The target was the SCAN domain-containing protein 3-like of Octopus vulgaris, possibly a single domain of it. The site was a mostly helical surface with adjoining loops, and the binder was an 84-residue minibinder that met it with two helices. All structures and binding effects were computed rather than measured, and could be mistaken.

Target sequence: MSLPVNKIRKYNDSYLNYGFYFVIKNGVPHPQCIICQKILCPESMKPSLLSRHQVSNHFETIGKPNDFFKNKKDNIRKIDDSFNFDINFLLSKLSYMISYRIAKAKKPHTIAENLIIPCIKDMFECFPGNKLEHIVRKIPCSNDTVNRRIRDLSENIKEQVIF

Starting binder: GELSIEAAEAIYDALSQAAKDLKKLARKFDRLYRKAVRNNKNGENEGEIILLSYILRLLEKLIEFFEGLAQQFKDYIDAAKAAQ

Here is the predicted structure of the unmutated complex.
Amino acid sequence: MSLPVNKIRKYNDSYLNYGFYFVIKNGVPHPQCIICQKILCPESMKPSLLSRHQVSNHFETIGKPNDFFKNKKDNIRKIDDSFNFDINFLLSKLSYMISYRIAKAKKPHTIAENLIIPCIKDMFECFPGNKLEHIVRKIPCSNDTVNRRIRDLSENIKEQVIF
Amino acid sequence: GELSIEAAEAIYDALSQAAKDLKKLARKFDRLYRKAVRNNKNGENEGEIILLSYILRLLEKLIEFFEGLAQQFKDYIDAAKAAQ
């Protein structure tokens, strides 16, 4: 990149009036439209370009009060928070079930700890910008056959997911 | 290391339950999606619809992943039992 870091445009709270909030990608804020979820490049973090998107795509929102945009942002956040809570709970339950059921069978087995849980974590790492990323661990797979099958499934999912 | 039938069954059960839990989650977000579509006058819910569509696609891929992995353990268990 030819531009220095100090030229990164920062989000301003007034940009909400254009229908924009932001997401961080690789440490850089990107404007994100709360009306259509489109993410713009960091260079678009300025009033003229945010206004252009709003006028061109969401003309019906021009002149709406700040509370309209605040309520839309809050609704989006509520959906996102609900999903993140539910998926984190599910992953915790899965980890517990694998550990408990293997221990209850009284047959120690490293496959859950060394393969399955790391593969699940790597799968969630494939979803860029996803807060689930912090739950994921790297795989060290010791069983060649199971490792190959999990690796194949992980690659297939990576190819099919579009962000 | 060869995987015991009992250990494989435990793993199969956990993965199958994860897939079932993901399907319940998908039904929850599908209801939110359908509500957002029904109430989308003048495009006011477009952002919610797009987010929910993304969530549903993600859940679909996770369900496929867990069902696929569970099926591999099911096939292993069935083959091992048939060889007994």

The first candidate put valine in place of Ile50 and glutamine in place of Tyr54, on the binder's second helix. Ile50 had rested against target Cys36 and Gln37, and Tyr54 against target Phe163. In this model, the pair appeared to leave the binder better at binding, and the candidate became the parent sequence. Val50 kept only Gln37, and Gln54 had no stable partner, so the contacts did not explain the gain.

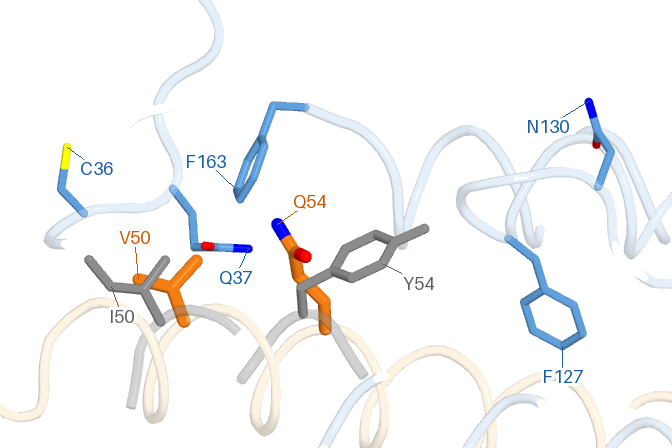
Glutamine in place of Tyr54 and valine in place of Ile50 near target Cys36, Gln37 and Phe163, with old side chains gray, new ones orange and target residues blue. These views use one predicted model apiece and draw its polar contacts as dashes; the text goes by what most predictions agree on, which may be fewer bonds.

The second candidate had isoleucine in place of Asp13 and lysine in place of Asp21 on the first helix, and lysine in place of Glu46 on the second. Asp13 had grazed target Arg101, Asp21 had touched Leu90 and formed a salt bridge with Lys93, and Glu46 had met Cys36. With these in place, predicted binding was worse, and the parent sequence stayed. The binder shifted, Ile13 settled against Arg101, and Lys46 left Cys36. Lys21 now faced the target's Lys93, plausibly turning attraction into repulsion.

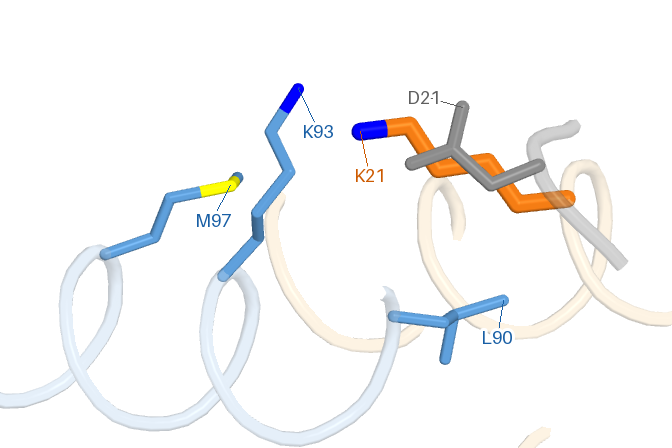
Lysine in place of Asp21, beside target Leu90, Lys93 and Met97.

Next came methionine in place of Leu3 and valine in place of Ser4 in the N-terminal loop, with isoleucine in place of Ala14 on the first helix. Leu3 had touched target Ile111, Ser4 nothing consistently, and Ala14 had skimmed Leu94, Ile98 and Arg101. The substitutions appeared inconsequential for predicted binding and were not kept. Val4 took over Ile111 from position 3, and Ile14 lay against target Met97 and Arg101, without a net benefit.

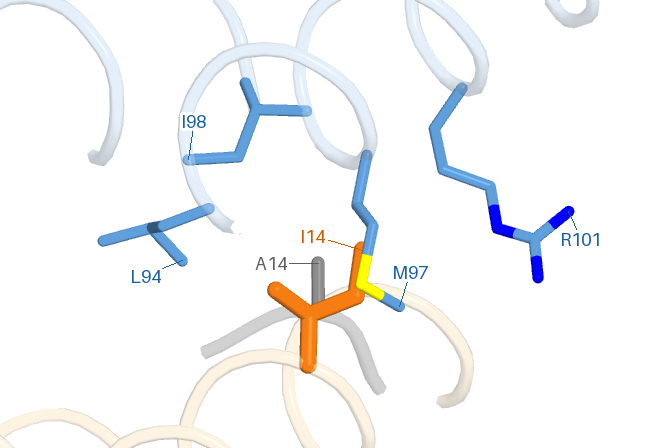
Isoleucine in place of Ala14, among target Leu94, Met97, Ile98 and Arg101.

The fourth candidate placed lysine in place of Ile55 and phenylalanine in place of Leu58, on the second helix. Both old residues had touched target Phe83, and Leu58 also Phe127. The complex was predicted to form about as readily, so the parent sequence stood. Both replacements kept those contacts, and Lys55 added a salt bridge to target Asp80, perhaps offsetting the loss of a hydrophobic side chain.

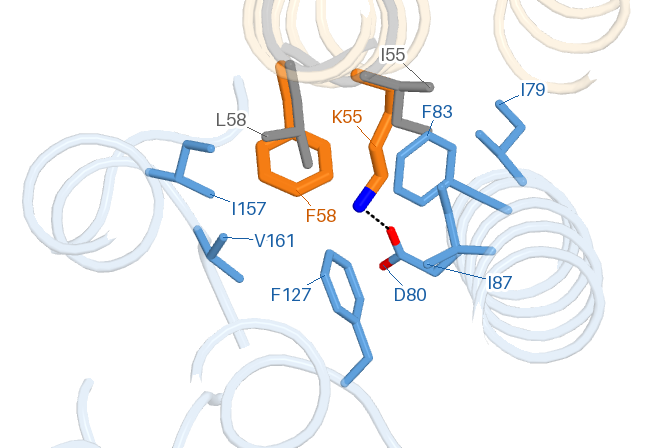
Lysine in place of Ile55 and phenylalanine in place of Leu58, near target Asp80, Phe83 and Phe127.

The fifth combined lysine in place of loop residue Glu2, isoleucine in place of Ala14, valine in place of Glu48 and phenylalanine in place of Leu58. Glu2 had lacked a partner, while Ala14 and Leu58 sat as before. Glu48, on the second helix, had paired with target Lys72 and touched Ile76 and Ile79. The model indicated better binding, and this became the parent sequence. In a shifted pose, Ile14 met target Met97, Ile98 and Arg101, and Phe58 added Ile87 and Leu132. Val48 kept only Ile79, and Lys2 brushed Lys107. Fuller hydrophobic packing may have helped, although Ile14 and Phe58 had each appeared in a neutral candidate.

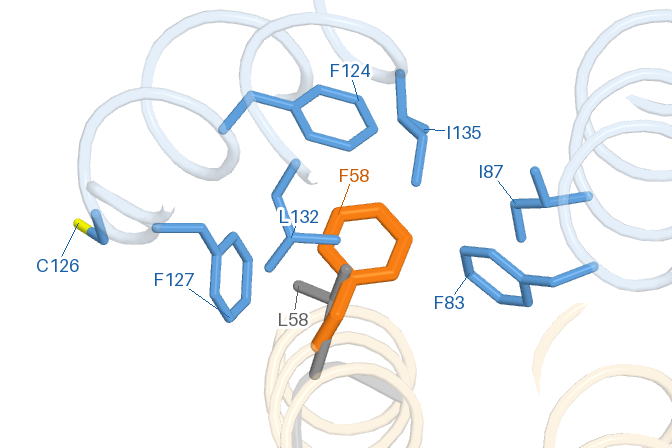
Phenylalanine in place of Leu58, among target Phe83, Ile87, Phe127 and Leu132.

The sixth candidate had methionine in place of each of Arg57, Lys61 and Phe65, along the second helix. Arg57 had grazed target Phe127, Lys61 had no regular contact, and Phe65 had lain on Cys119 and Met123. With these in place, the binder was expected to bind far worse, and they were dropped. No reliable pose emerged, so any cost from losing the ring at 65 remained conjecture.

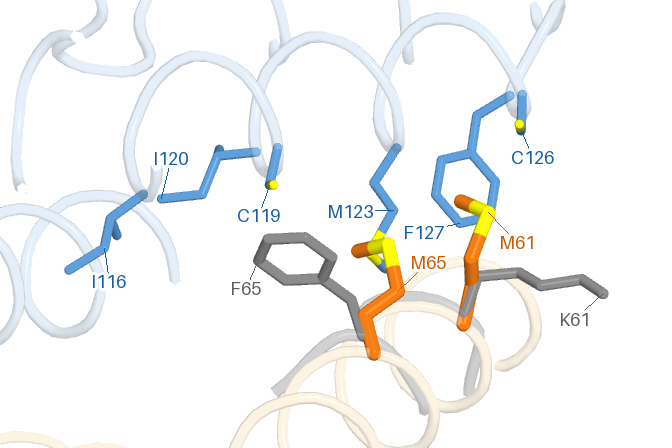
Methionine in place of Lys61 and Phe65, laid onto the earlier pose near target Cys119, Met123 and Phe127.

The seventh tried lysine in place of Ile14 and of Phe66, and tyrosine in place of Phe29 and of Phe65. On the first helix, Ile14 had touched target Met97, Ile98 and Arg101, and Phe29 had touched Phe83. On the second, Phe65 had met Cys119 and Met123, and Phe66 had met Leu94. The set appeared severely detrimental to predicted binding and was discarded. The model could not place the binder with confidence, possibly because two lysines had been introduced opposite largely hydrophobic surface.

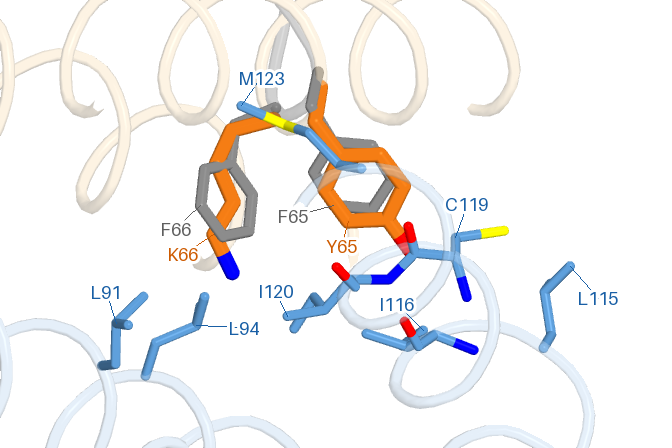
Tyrosine in place of Phe65 and lysine in place of Phe66, laid onto the earlier pose near target Leu94, Cys119 and Met123.

The eighth used tyrosine in place of Phe29, arginine in place of Gln54 and lysine in place of Ile55. Phe29 and Ile55 had both leaned on target Phe83, while Gln54 had only brushed Leu132. The modelled complex formed more readily, making this the parent sequence. Tyr29 kept Phe83 and hydrogen-bonded to target Ser82, Asp86 and the backbone of Ser82 and Phe83. Arg54 bonded to the backbone of Gln37, and Lys55 paired with Asp80 while still touching Phe83. Adding polar bonds without giving up packing probably suited this surface, though no substitution was isolated.

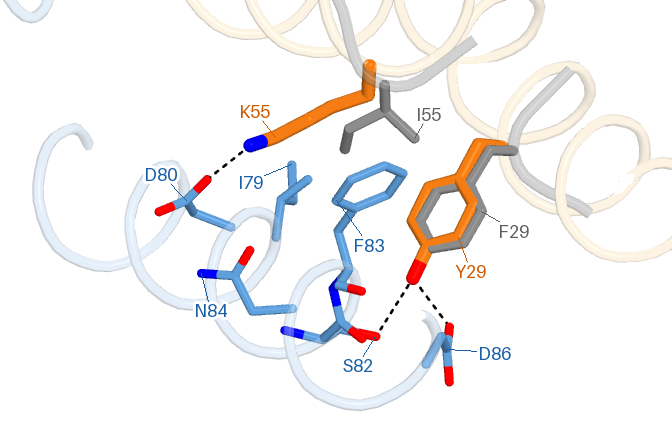
Tyrosine in place of Phe29 and lysine in place of Ile55, near target Asp80, Ser82, Phe83 and Asp86.

The ninth candidate had alanine in place of Val48, valine in place of Leu52 and phenylalanine in place of Arg54, all on the second helix. Val48 and Leu52 had covered target Ile79, and Arg54 had held Gln37. In this model, the binder came out worse at binding, and the parent sequence was retained. The pose moved, Ala48 hardly reached Ile79, though Val52 still did, and Phe54 turned to target Phe163. Thinner packing and the missing hydrogen bond were both plausible causes.

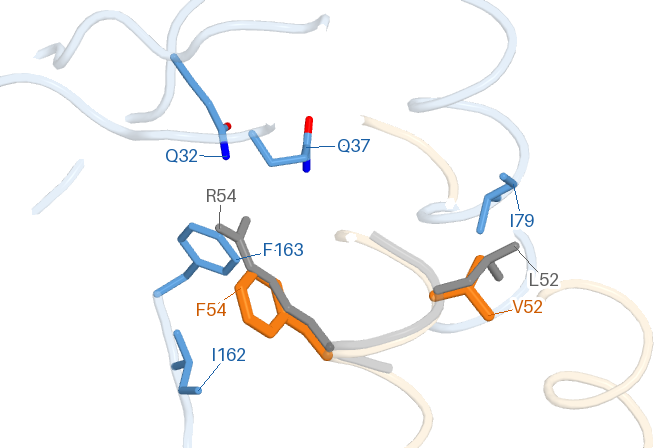
Valine in place of Leu52 and phenylalanine in place of Arg54, near target Gln37, Ile79 and Phe163.

The tenth put methionine in place of Leu15, on the first helix, and tryptophan in place of Val48. Leu15 had skimmed target Leu94 and Ile98, and Val48 had touched Ile79. With the pair in place, predicted binding was far worse, and neither was kept. Met15 remained marginal, while Trp48 touched target Asn75 and Ile79. The contacts did not account for so large a drop, though the bulky ring may have fitted poorly.

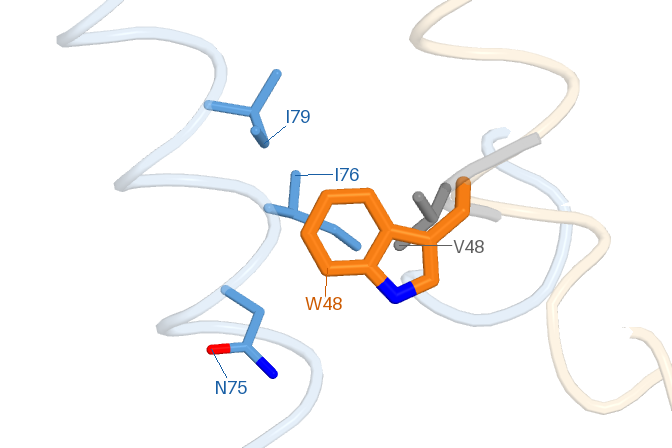
Tryptophan in place of Val48, beside target Asn75, Ile76 and Ile79.

The eleventh restored the starting residues, with isoleucine in place of Val50, tyrosine in place of Arg54 and leucine in place of Phe58. Val50 and Arg54 had engaged target Gln37, and Phe58 had touched Phe83 and Phe127. The reversion appeared detrimental to modelled binding and was set aside. Ile50 regained target Cys36 as binder Glu46 lost it, and Leu58 kept both phenylalanines. Tyr54 found no lasting partner, again suggesting that the backbone bond mattered.

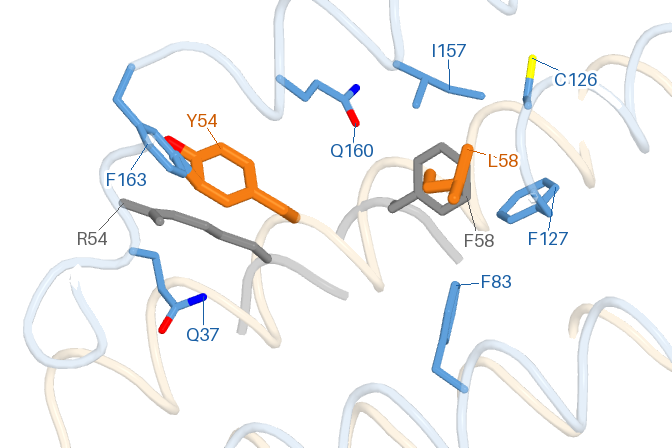
Tyrosine in place of Arg54 and leucine in place of Phe58, near target Gln37, Phe83 and Phe127.

The twelfth had aspartate in place of Glu46, isoleucine in place of Leu51 and of Leu52, and arginine in place of Phe65, all on the second helix. Glu46 had touched target Cys36, the leucines Ile79, Leu51 also Ile76, and Phe65 Met123. The complex was predicted to form less readily, and the parent sequence stayed. In a shifted pose, both isoleucines kept their partners, but the shorter Asp46 lost Cys36. Arg65 met target Met123 and Cys126, nonpolar neighbours that may have suited its charge poorly.

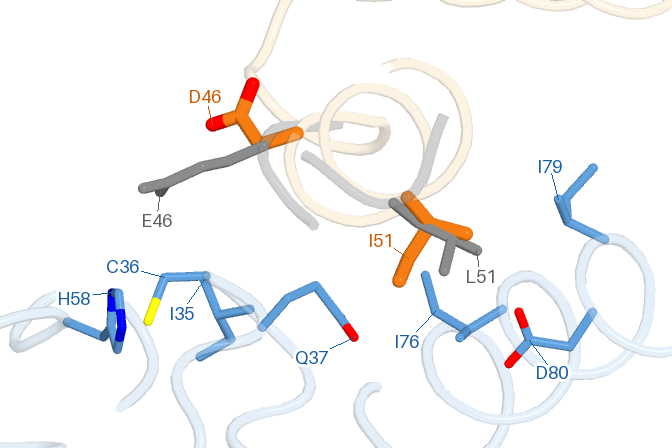
Aspartate in place of Glu46 and isoleucine in place of Leu51, near target Cys36, Gln37, Ile76 and Ile79.

The thirteenth carried arginine in place of Tyr29, lysine in place of Arg54, leucine in place of Phe58 and valine in place of Phe66. Tyr29 had bonded to target Ser82, Phe83 and Asp86, and Arg54 to Gln37. Phe58 had touched Phe83 and Phe127, and Phe66 had touched Leu91, Leu94 and Met123. The model indicated far worse binding, and the candidate was dropped. The binder moved, and Arg29 paired with Asp86 but made no backbone bonds, while binder Lys28 lost its own bridge to Asp86. Lys54 and Leu58 made only glancing contact and Val66 nothing steady, so several anchors probably weakened together.

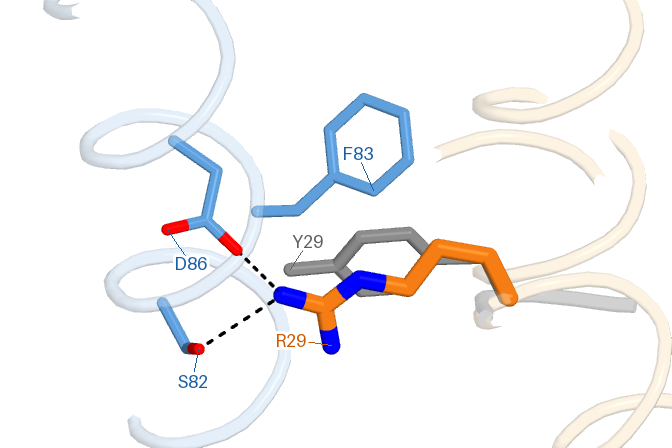
Arginine in place of Tyr29 near target Ser82, Phe83 and Asp86, with the old binder laid onto the new pose.

The fourteenth had valine in place of Leu15, which had grazed target Leu94 and Ile98, and glutamate in place of Val50, which had touched Gln37. With these in place, expected binding was about the same, and the parent sequence was unchanged. Val15 lost contact and Glu50 still met Gln37, suggesting that both positions had some latitude.

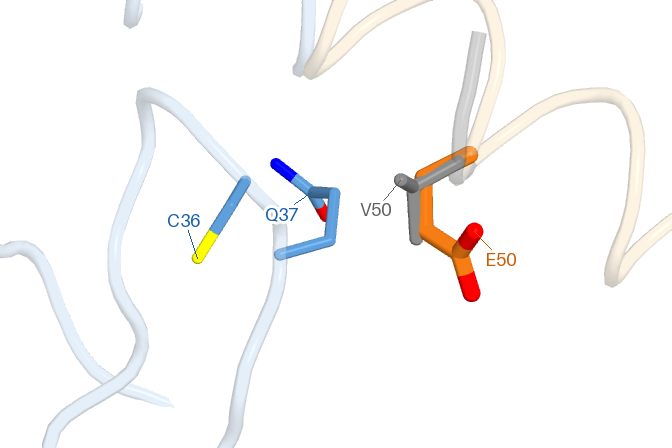
Glutamate in place of Val50, beside target Cys36 and Gln37.

The fifteenth put arginine in place of Lys28 on the first helix, with phenylalanine in place of Arg54 and glutamate in place of Leu62 on the second. Lys28 had paired with target Asp86, Arg54 had bonded to Gln37, and Leu62 had touched Phe127. The set appeared detrimental to predicted binding and was not adopted. Arg28 kept its bridge, and Glu62 found target Lys138 in a shifted pose. However, Phe54 had no partner and binder Phe66 left target Leu94, so new charge pairing seemed not to repay the lost contacts.

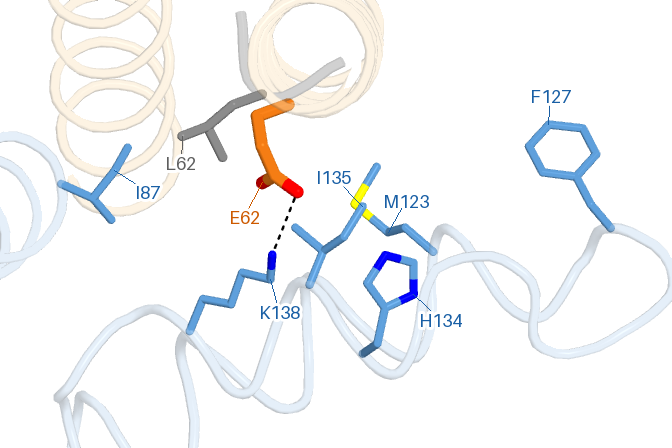
Glutamate in place of Leu62, near target Met123, Phe127 and Lys138.

The eighth candidate was therefore the best overall, with a confidently modelled interface and predicted binding far better than at the start. It carried Lys2, Ile14, Tyr29, Val48, Val50, Arg54, Lys55 and Phe58.

Final binder: GKLSIEAAEAIYDILSQAAKDLKKLARKYDRLYRKAVRNNKNGENEGVIVLLSRKLRFLEKLIEFFEGLAQQFKDYIDAAKAAQ

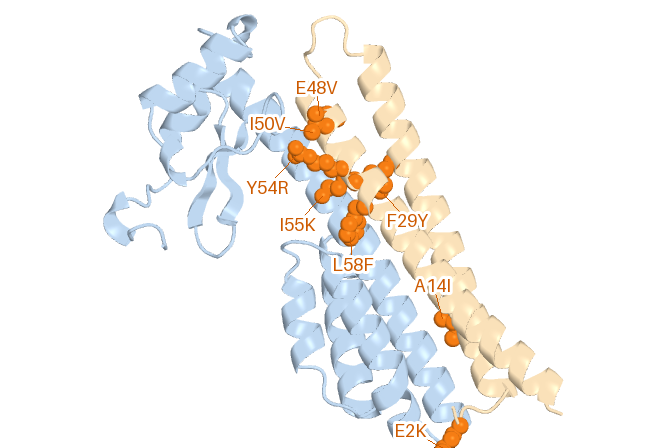
The final complex, with the target pale blue, the binder pale orange and side chains that differ from the start as orange spheres.

Because substitutions always came in groups, the lessons for single positions remained inferences. The predictions favored a hydrophobic centre, with binder Ile14 against target Met97 and Ile98, and medium aliphatic residues at 48, 51 and 52 over Ile79. They also favored binder Phe58, Leu59 and Leu62 against target Phe83 and Phe127, and phenylalanines at 65 and 66 over Met123 and Leu94.

Around that centre, they favored matched polar groups: binder Asp21 for target Lys93, Lys28 and Tyr29 for Asp86 and its neighbours, Lys55 for Asp80, and Arg54 for the Gln37 backbone. Binder positions 15 and 50 looked more permissive. The predictions disfavored candidates with a positive charge facing target Lys93, charges at binder positions 14, 62, 65 or 66, a much smaller or larger residue at 48, or an aromatic ring in place of Arg54.